The starting design was a 72-residue minibinder that lay against its target using its first two helices and the loop between them. The target was an integrase DNA-binding domain-containing protein from an uncultured Oscillibacter species, possibly just one domain of it.

Target sequence: MPDKRKDSKGRTLRNDETQQPDGRYKFRYTYENGERRTVYSWKLVATDKLKDGQRGQESLREKEKRILKDLDGHIKTKRGESYS

Starting binder: NLNFSEMIAELLIEEMEEEIESLENGENIDREVLENVLRYGRFYVRRMGRRSPRLRRTFRRFRRAVRRRFGQ

Folding the sequences together gives this model.
């Protein structure tokens, strides 16, 4: 099994990233309490161009950066309170 | 403001470093991808290059890698 997966354009995908048959990129991550969540984008990176009719979409990696930032901030606001 | 620009610079650097590695290993990357990064990188180096020497240096390395692959 290859250690590096490539997207349709030859770029290396990260472990939690995949490209779907329709060409969209997918990122899966674990949220609070083990909940699995998924986000999508037609763009892997900010420099990707969209085709006609696709507008203003944040790239997958921009979403990832924002999500990881939000998760870090969420942990801080919990202040280590344990609870159900 | 500055946090958003810093995030964009970090993402561009990461993208270029991965593509530099692929190019140096002789791997194929879609030319349109490389052209987009050249255009976008030029734009952001002009805006943030003074505050991000790493972005400027990485973009220079990226340009060299593309030129070596296609400039013969």
């Amino acid at each position: 099994m290859p250690d590096k997966r490539k997207d349709s354009k030859g770029r290396t995908l990260r472990n939690d990233e995949t490209q779907q048959p329709d060409g969209r990129y997918k990122f899966r991550y674990t949220y609070e309490n083990g909940e699995r969540r998924t986000v999508y984008s037609w763009k892997l990176v900010a420099t990707d161009k969209l085709k006609d009719g696709q507008r203003g979409q944040e790239s997958l990696r921009e979403k990832e950066k924002r999500i990881l930032k939000d998760l870090d901030g969420h942990i801080k606001t919990k202040r280590g309170e344990s609870y159900s | 403001n500055l946090n958003f620009s810093e995030m964009i610079a970090e993402l561009l650097i990461e993208e270029m470093e991965e593509e530099i590695e692929s190019l140096e290993n002789g791997e194929n990357i879609d030319r349109e991808v490389l052209e987009n990064v050249l255009r976008y990188g030029r734009f952001y180096v002009r805006r943030m290059g003074r505050r991000s020497p790493r972005l400027r240096r990485t973009f220079r390395r990226f340009r060299r890698a593309v030129r070596r692959r296609f400039g013969q």

Every structure and binding effect here is a computed, presumably sensible estimate, and none was measured.

Binder helix 1 faced a basic surface, forming salt bridges from E10 to target K65, from E14 to R14 and K65, and from E18 to R14 and R61. Its M7 and L11 rested against the target's helix, while E15 met target V45 and T47. In the binder's loop, E27 paired with target K6, and D30 lay against K9. Helix 2 reached target K9 and R11 through V33, and the loop around T47 through N36, V37 and Y40. This design was the first baseline, and any mutant that improved on the baseline took its place.

## Mutant 1: F4Y and N25R

Neither F4 nor N25, at opposite ends of binder helix 1, had a stable contact with the target. Replacing them was predicted to boost binding, and this mutant became the baseline. Y4 hydrogen-bonded to target E62, whereas R25 sat near the similarly charged target K6. The added tyrosine hydroxyl seems the likelier benefit, though it was not tested alone.

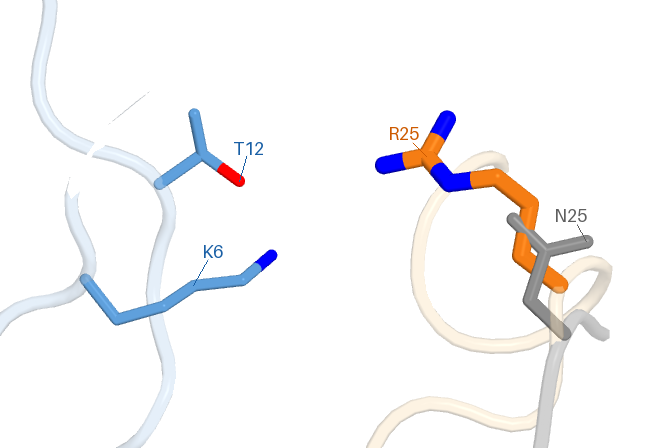
N25R beside target K6 and T12, with the old side chain gray, the new one orange and target residues blue. In every panel, a dashed line is a polar contact in that particular model; the text counts only contacts that most of the models share.

## Mutant 2: E27S and Y40K

Binder E27 had formed a salt bridge with target K6, and Y40 had leaned on target T47. Predicted affinity decreased sharply. S27 only grazed K6, K40 still met T47, and a baseline salt bridge between binder D30 and target K9 disappeared. Removing an acid while adding a base probably suited this positive surface poorly.

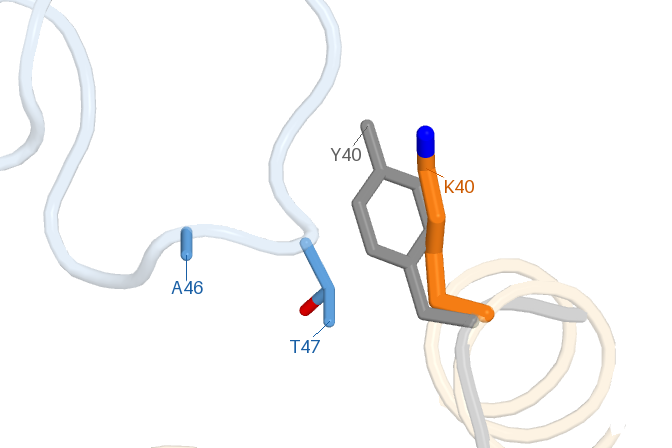
Y40K with target A46 and T47.

## Mutant 3: N28D, I29E and D30W

In the binder's loop, N28 and I29 had brushed the target around K9 and G10, while D30 held K9 through both backbone and side chain. The replacements were predicted to diminish binding greatly. W30 kept the backbone hydrogen bond and packing but could not form the salt bridge, and E29 settled against target R11. The added acids apparently could not compensate, or the loop accommodated the new side chains badly.

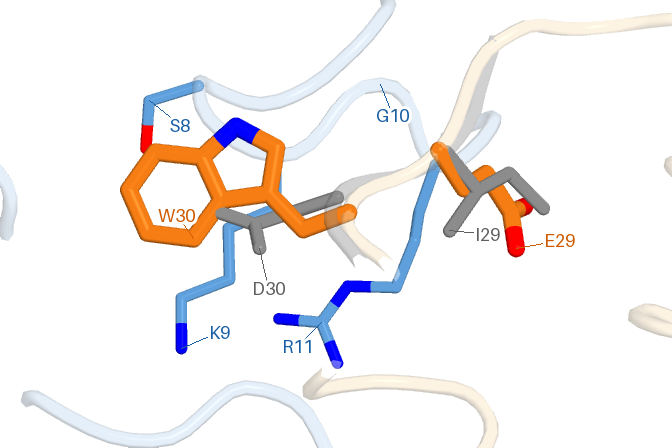
D30W and I29E with target S8, K9, G10 and R11.

## Mutant 4: E15L and E18D

On helix 1, E15 had rested on target V45 and hydrogen-bonded to T47, while E18 bridged target R14 and R61. A large decrease in predicted affinity followed, and the binder could not be placed reliably. Leucine's side chain cannot hydrogen-bond, and aspartate has less reach than glutamate, so either change may have contributed.

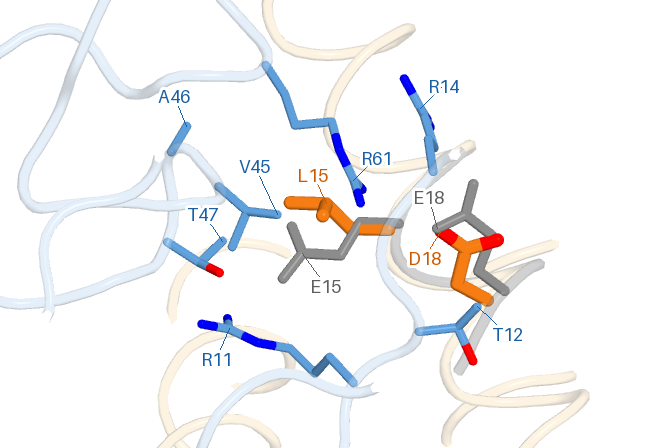
E15L and E18D, laid onto the baseline pose, near target R14, V45, T47 and R61.

## Mutant 5: E10Q and E15K

Binder E10 had paired with target K65, and E15 with target V45 and T47. This combination was predicted to diminish binding severely. No dependable arrangement emerged, but neutralizing one acid and reversing another plausibly weakened attraction to the basic target.

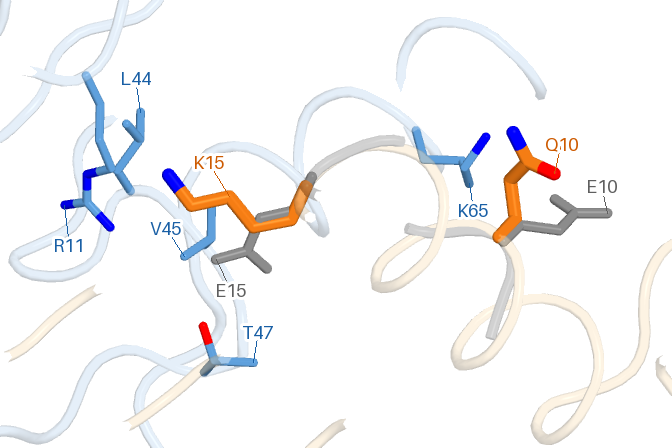
E15K and E10Q, superimposed on the baseline pose, near target V45, T47 and K65.

## Mutant 6: E19L and I20T

In helix 1, E19 had only skimmed target R11, and I20 had no persistent partner. Predicted affinity increased, so both replacements entered the baseline. L19 and T20 remained as peripheral as their predecessors, although binder E10 now packed against target K65. The local contacts did not explain the gain.

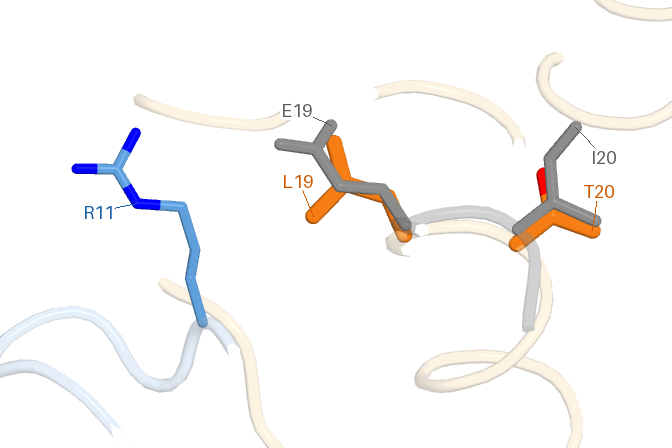
E19L and I20T with target R11.

## Mutant 7: L12N, E18Q and S22Q

Binder L12 and S22 had lightly touched target T47 and T12, respectively, and E18 had paired with target R14 and R61. Together, the replacements were predicted to diminish binding. Q18 hydrogen-bonded to R61 and the T12 backbone, while Q22 hydrogen-bonded to target G10 and T12 and lay against R11. However, the E18 salt bridges were gone, as was that between binder D30 and target K9. New hydrogen bonds need not bring a net gain, since polar groups must shed water to form them.

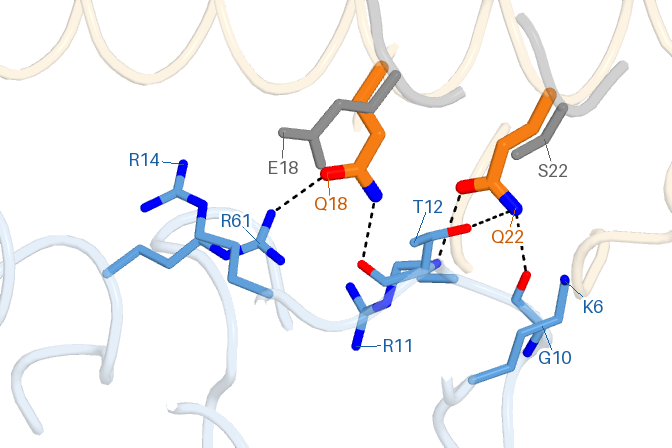
S22Q and E18Q with target G10, R11, T12, R14 and R61.

## Mutant 8: D30E and V33Q

Loop residue D30 had gripped target K9, while V33 on helix 2 nestled against target K9 and R11. Predicted affinity decreased steeply, leaving the binder's position uncertain. Lysine and arginine have nonpolar stems that a compact valine can cover, and longer polar side chains may have fitted this spot poorly.

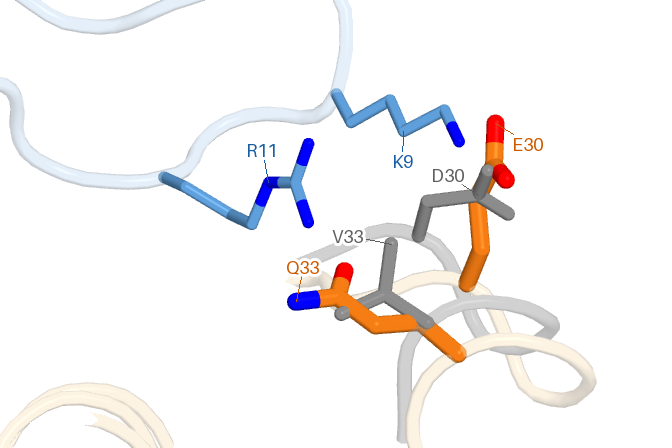
V33Q and D30E with target K9 and R11.

## Mutant 9: E14P and E27K

Binder E14 had formed salt bridges with target R14 and K65, and E27 with target K6. The pair of replacements was predicted to diminish binding. P14 scarcely reached R14, and K27 put a positive charge beside K6. Lost charge pairing is a likely cause, and proline may also have strained helix 1.

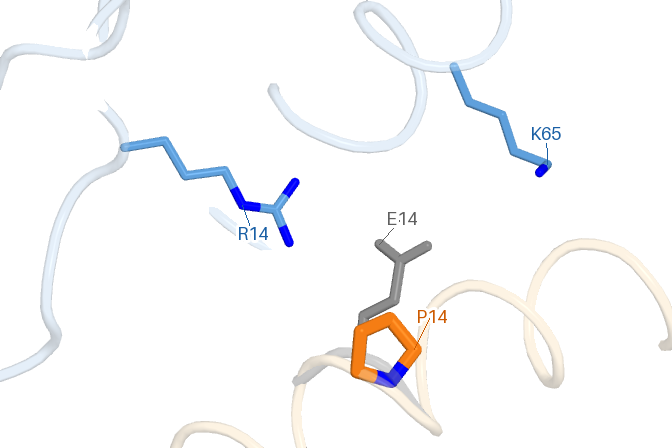
E14P with target R14 and K65.

## Mutant 10: N1S, L2M and V37A

At the binder's N terminus, N1 had no regular contact and L2 grazed target K69. On helix 2, V37 only brushed target T47 in this baseline. These changes were predicted to boost binding, and all were carried forward. S1 and M2 touched K69 faintly, while A37 had no lasting contact, so the interface offered no clear explanation.

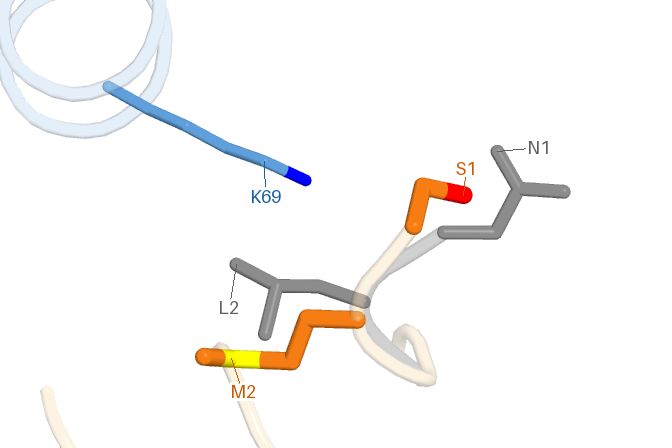
L2M and N1S with target K69.

## Mutant 11: E15G and R39L

Binder E15 had engaged target V45 and T47, while R39 on helix 2 sat near another positive residue, target K49. Predicted affinity decreased greatly, and no trustworthy pose was found. Any relief from repulsion was probably outweighed by glycine, which removes the side chain and tends to destabilize helices.

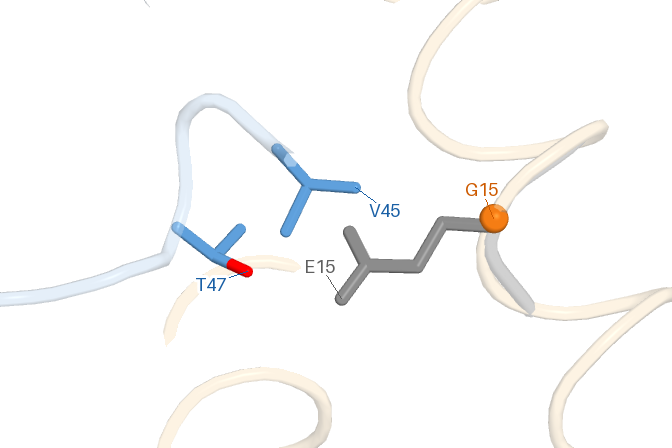
E15G, laid onto the baseline pose, with target V45 and T47.

## Mutant 12: E18R and I29T

Binder E18 had bridged target R14 and R61, and loop residue I29 had skimmed target K9 and G10. The result was a large decrease in predicted affinity. T29 remained marginal, but R18 now stood close to both target arginines. Turning attraction into repulsion is the simplest interpretation.

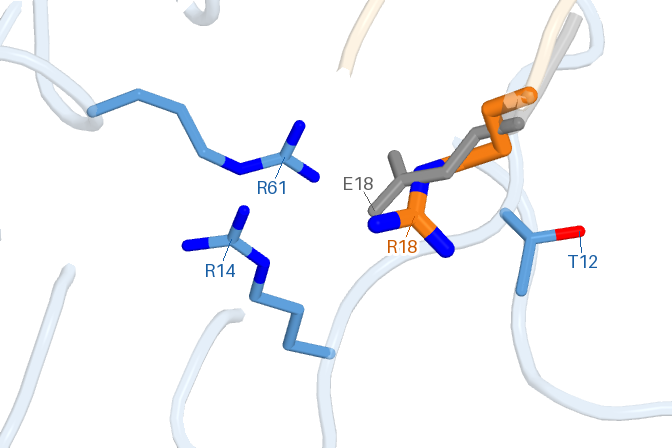
E18R with target T12, R14 and R61.

## Mutant 13: L12F, E15Y and R25D

Along helix 1, L12 had grazed target T47, E15 had hydrogen-bonded to it, and R25 had lain near target K6. The replacements were predicted to diminish binding drastically, with no reliable placement of the binder. Although D25 should complement K6, aromatic rings at positions 12 and 15 may have crowded the target loop around T47.

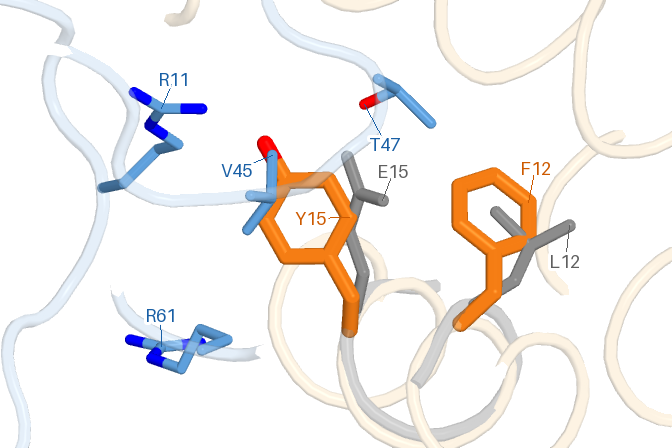
E15Y and L12F, overlaid on the baseline pose, with target R11, V45, T47 and R61.

## Mutant 14: E15D, E18S and E27D

Binder E15 had contacted target V45 and T47, E18 had paired with R14 and R61, and E27 with K6. Predicted affinity was essentially unchanged, and the baseline was kept. D15 stayed against V45 without the T47 hydrogen bond, D27 retained its salt bridge, and S18 lost contact. Elsewhere, binder R25 gained a hydrogen bond to target T12, while N36 lost its packing on T47. Neither the E15 hydrogen bond nor the E18 salt bridges therefore seemed indispensable, at least in this combination.

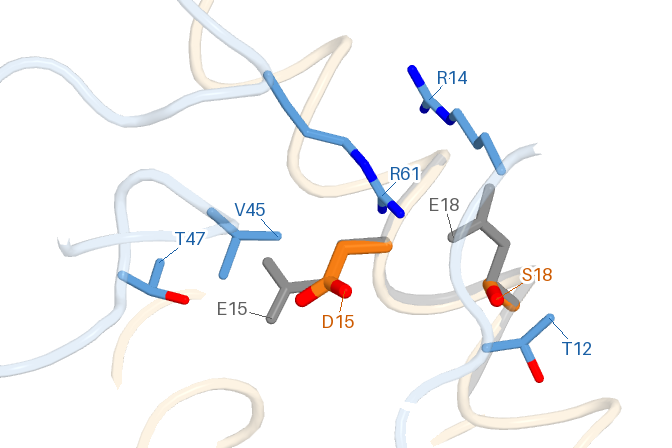
E15D and E18S with target T12, R14, V45, T47 and R61.

## Mutant 15: E14L, L19R and N28S

Binder E14 had linked target R14 and K65, while L19 lightly touched target R11, and N28 brushed K9 and G10. Predicted affinity decreased markedly, and the bound arrangement was unresolved. Losing a central acid and placing an arginine near R11 could both have spoiled the charge match.

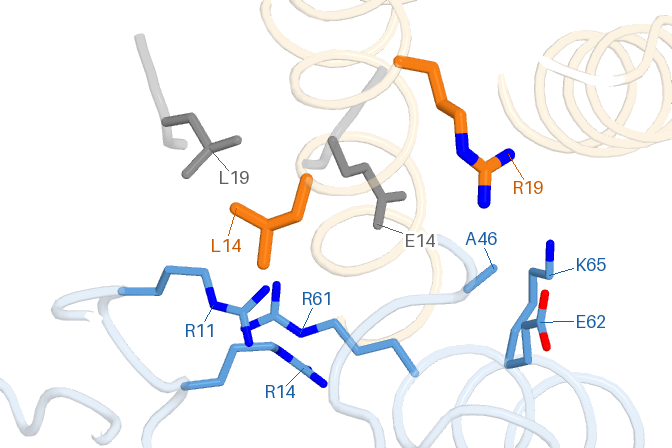
E14L and L19R with target R11, R14, R61 and K65.

## Mutant 16: Y4L and V33M

Binder Y4 had hydrogen-bonded to target E62, and V33 had fitted against target K9 and R11. This mutant was predicted to diminish binding strongly and yielded no convincing pose. Leucine lacks the hydroxyl, and methionine, like glutamine earlier, may have been too long for position 33.

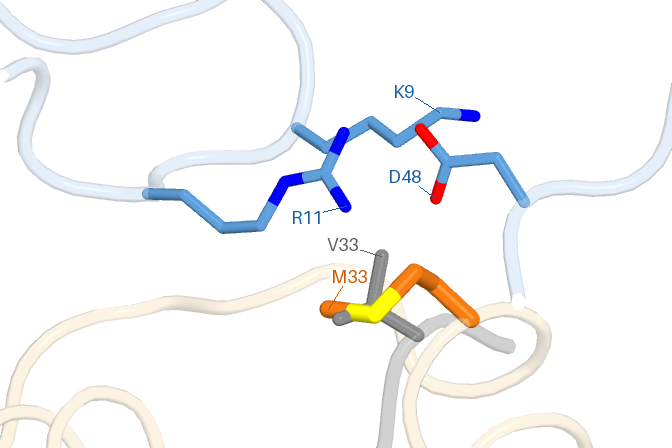
V33M with target K9, R11 and D48.

## Mutant 17: E14D and L19M

On helix 1, E14 had reached both target R14 and K65, and L19 had just met target R11. Predicted affinity decreased. D14 made only a glancing contact with R14, M19 had no steady partner, and binder E10, L11 and N36 each lost some packing. Because aspartate preserves the charge, glutamate's extra length probably mattered at position 14.

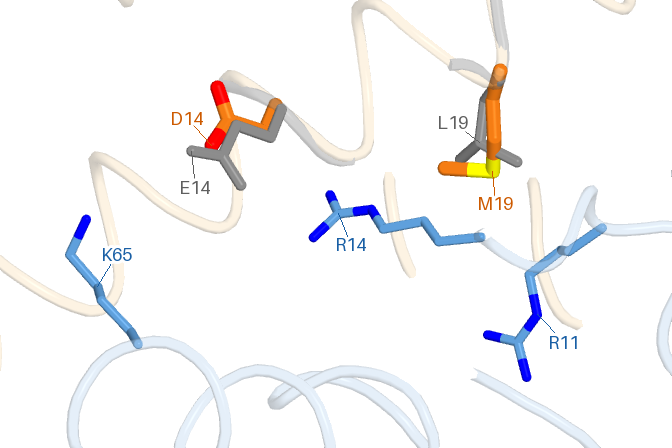
E14D and L19M with target R11, R14 and K65.

## Mutant 18: Y4F and A37V

These replacements restored starting residues where binder Y4 had hydrogen-bonded to target E62 and A37 had no consistent contact. The reversion was predicted to diminish binding. F4 lost touch with E62, and although V37 packed against target T47, binder N36 lost its packing and backbone hydrogen bond there. This fits a useful role for the tyrosine hydroxyl, and suggests that alanine may have left room for N36.

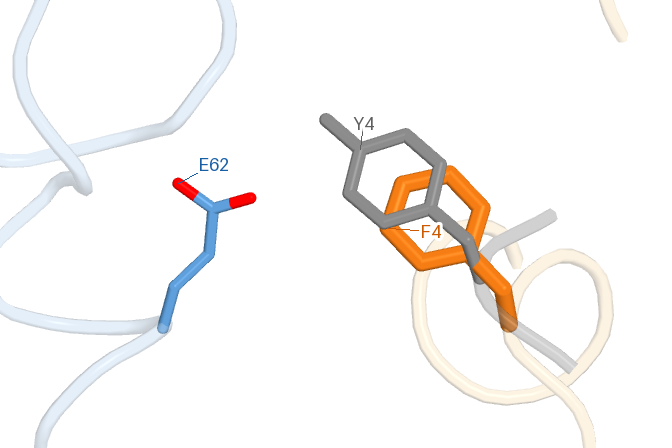
Y4F with target E62.

## The resulting design

Mutant 10 was the best overall, carrying N1S, L2M, F4Y, E19L, I20T, N25R and V37A. Its predicted affinity was far higher than that of the starting design, and its interface was modelled with confidence.

Final binder: SMNYSEMIAELLIEEMEELTESLERGENIDREVLENALRYGRFYVRRMGRRSPRLRRTFRRFRRAVRRRFGQ

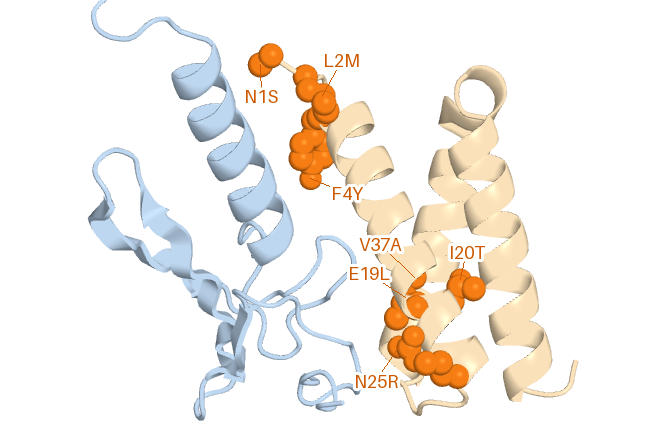
The whole final complex, with the target pale blue, the binder pale orange and side chains that differ from the start as orange spheres.

## What this target wants

The predictions favored an acidic binder face with nonpolar support, though every mutant combined replacements, so individual roles remain inferences. On helix 1, M7, I8 and L11 covered the target helix around R61, E62 and K65, flanked by E10 and E14. Position 14 appeared to need glutamate's reach as well as its charge, and position 4 favored a tyrosine able to hydrogen-bond to target E62. Positions 15 and 27 accepted either acid. At position 18, glutamate complemented the target's arginines, although serine was tolerated in one combination.

Beyond that helix, the predictions favored binder D30 and a compact V33 against target K9, with N36 and Y40 against target T47 and perhaps a small residue at position 37. They disfavored positive charge at binder positions 15, 18, 27 and 40, longer side chains at 30 and 33, and every nonacidic replacement tried at 14 or 15.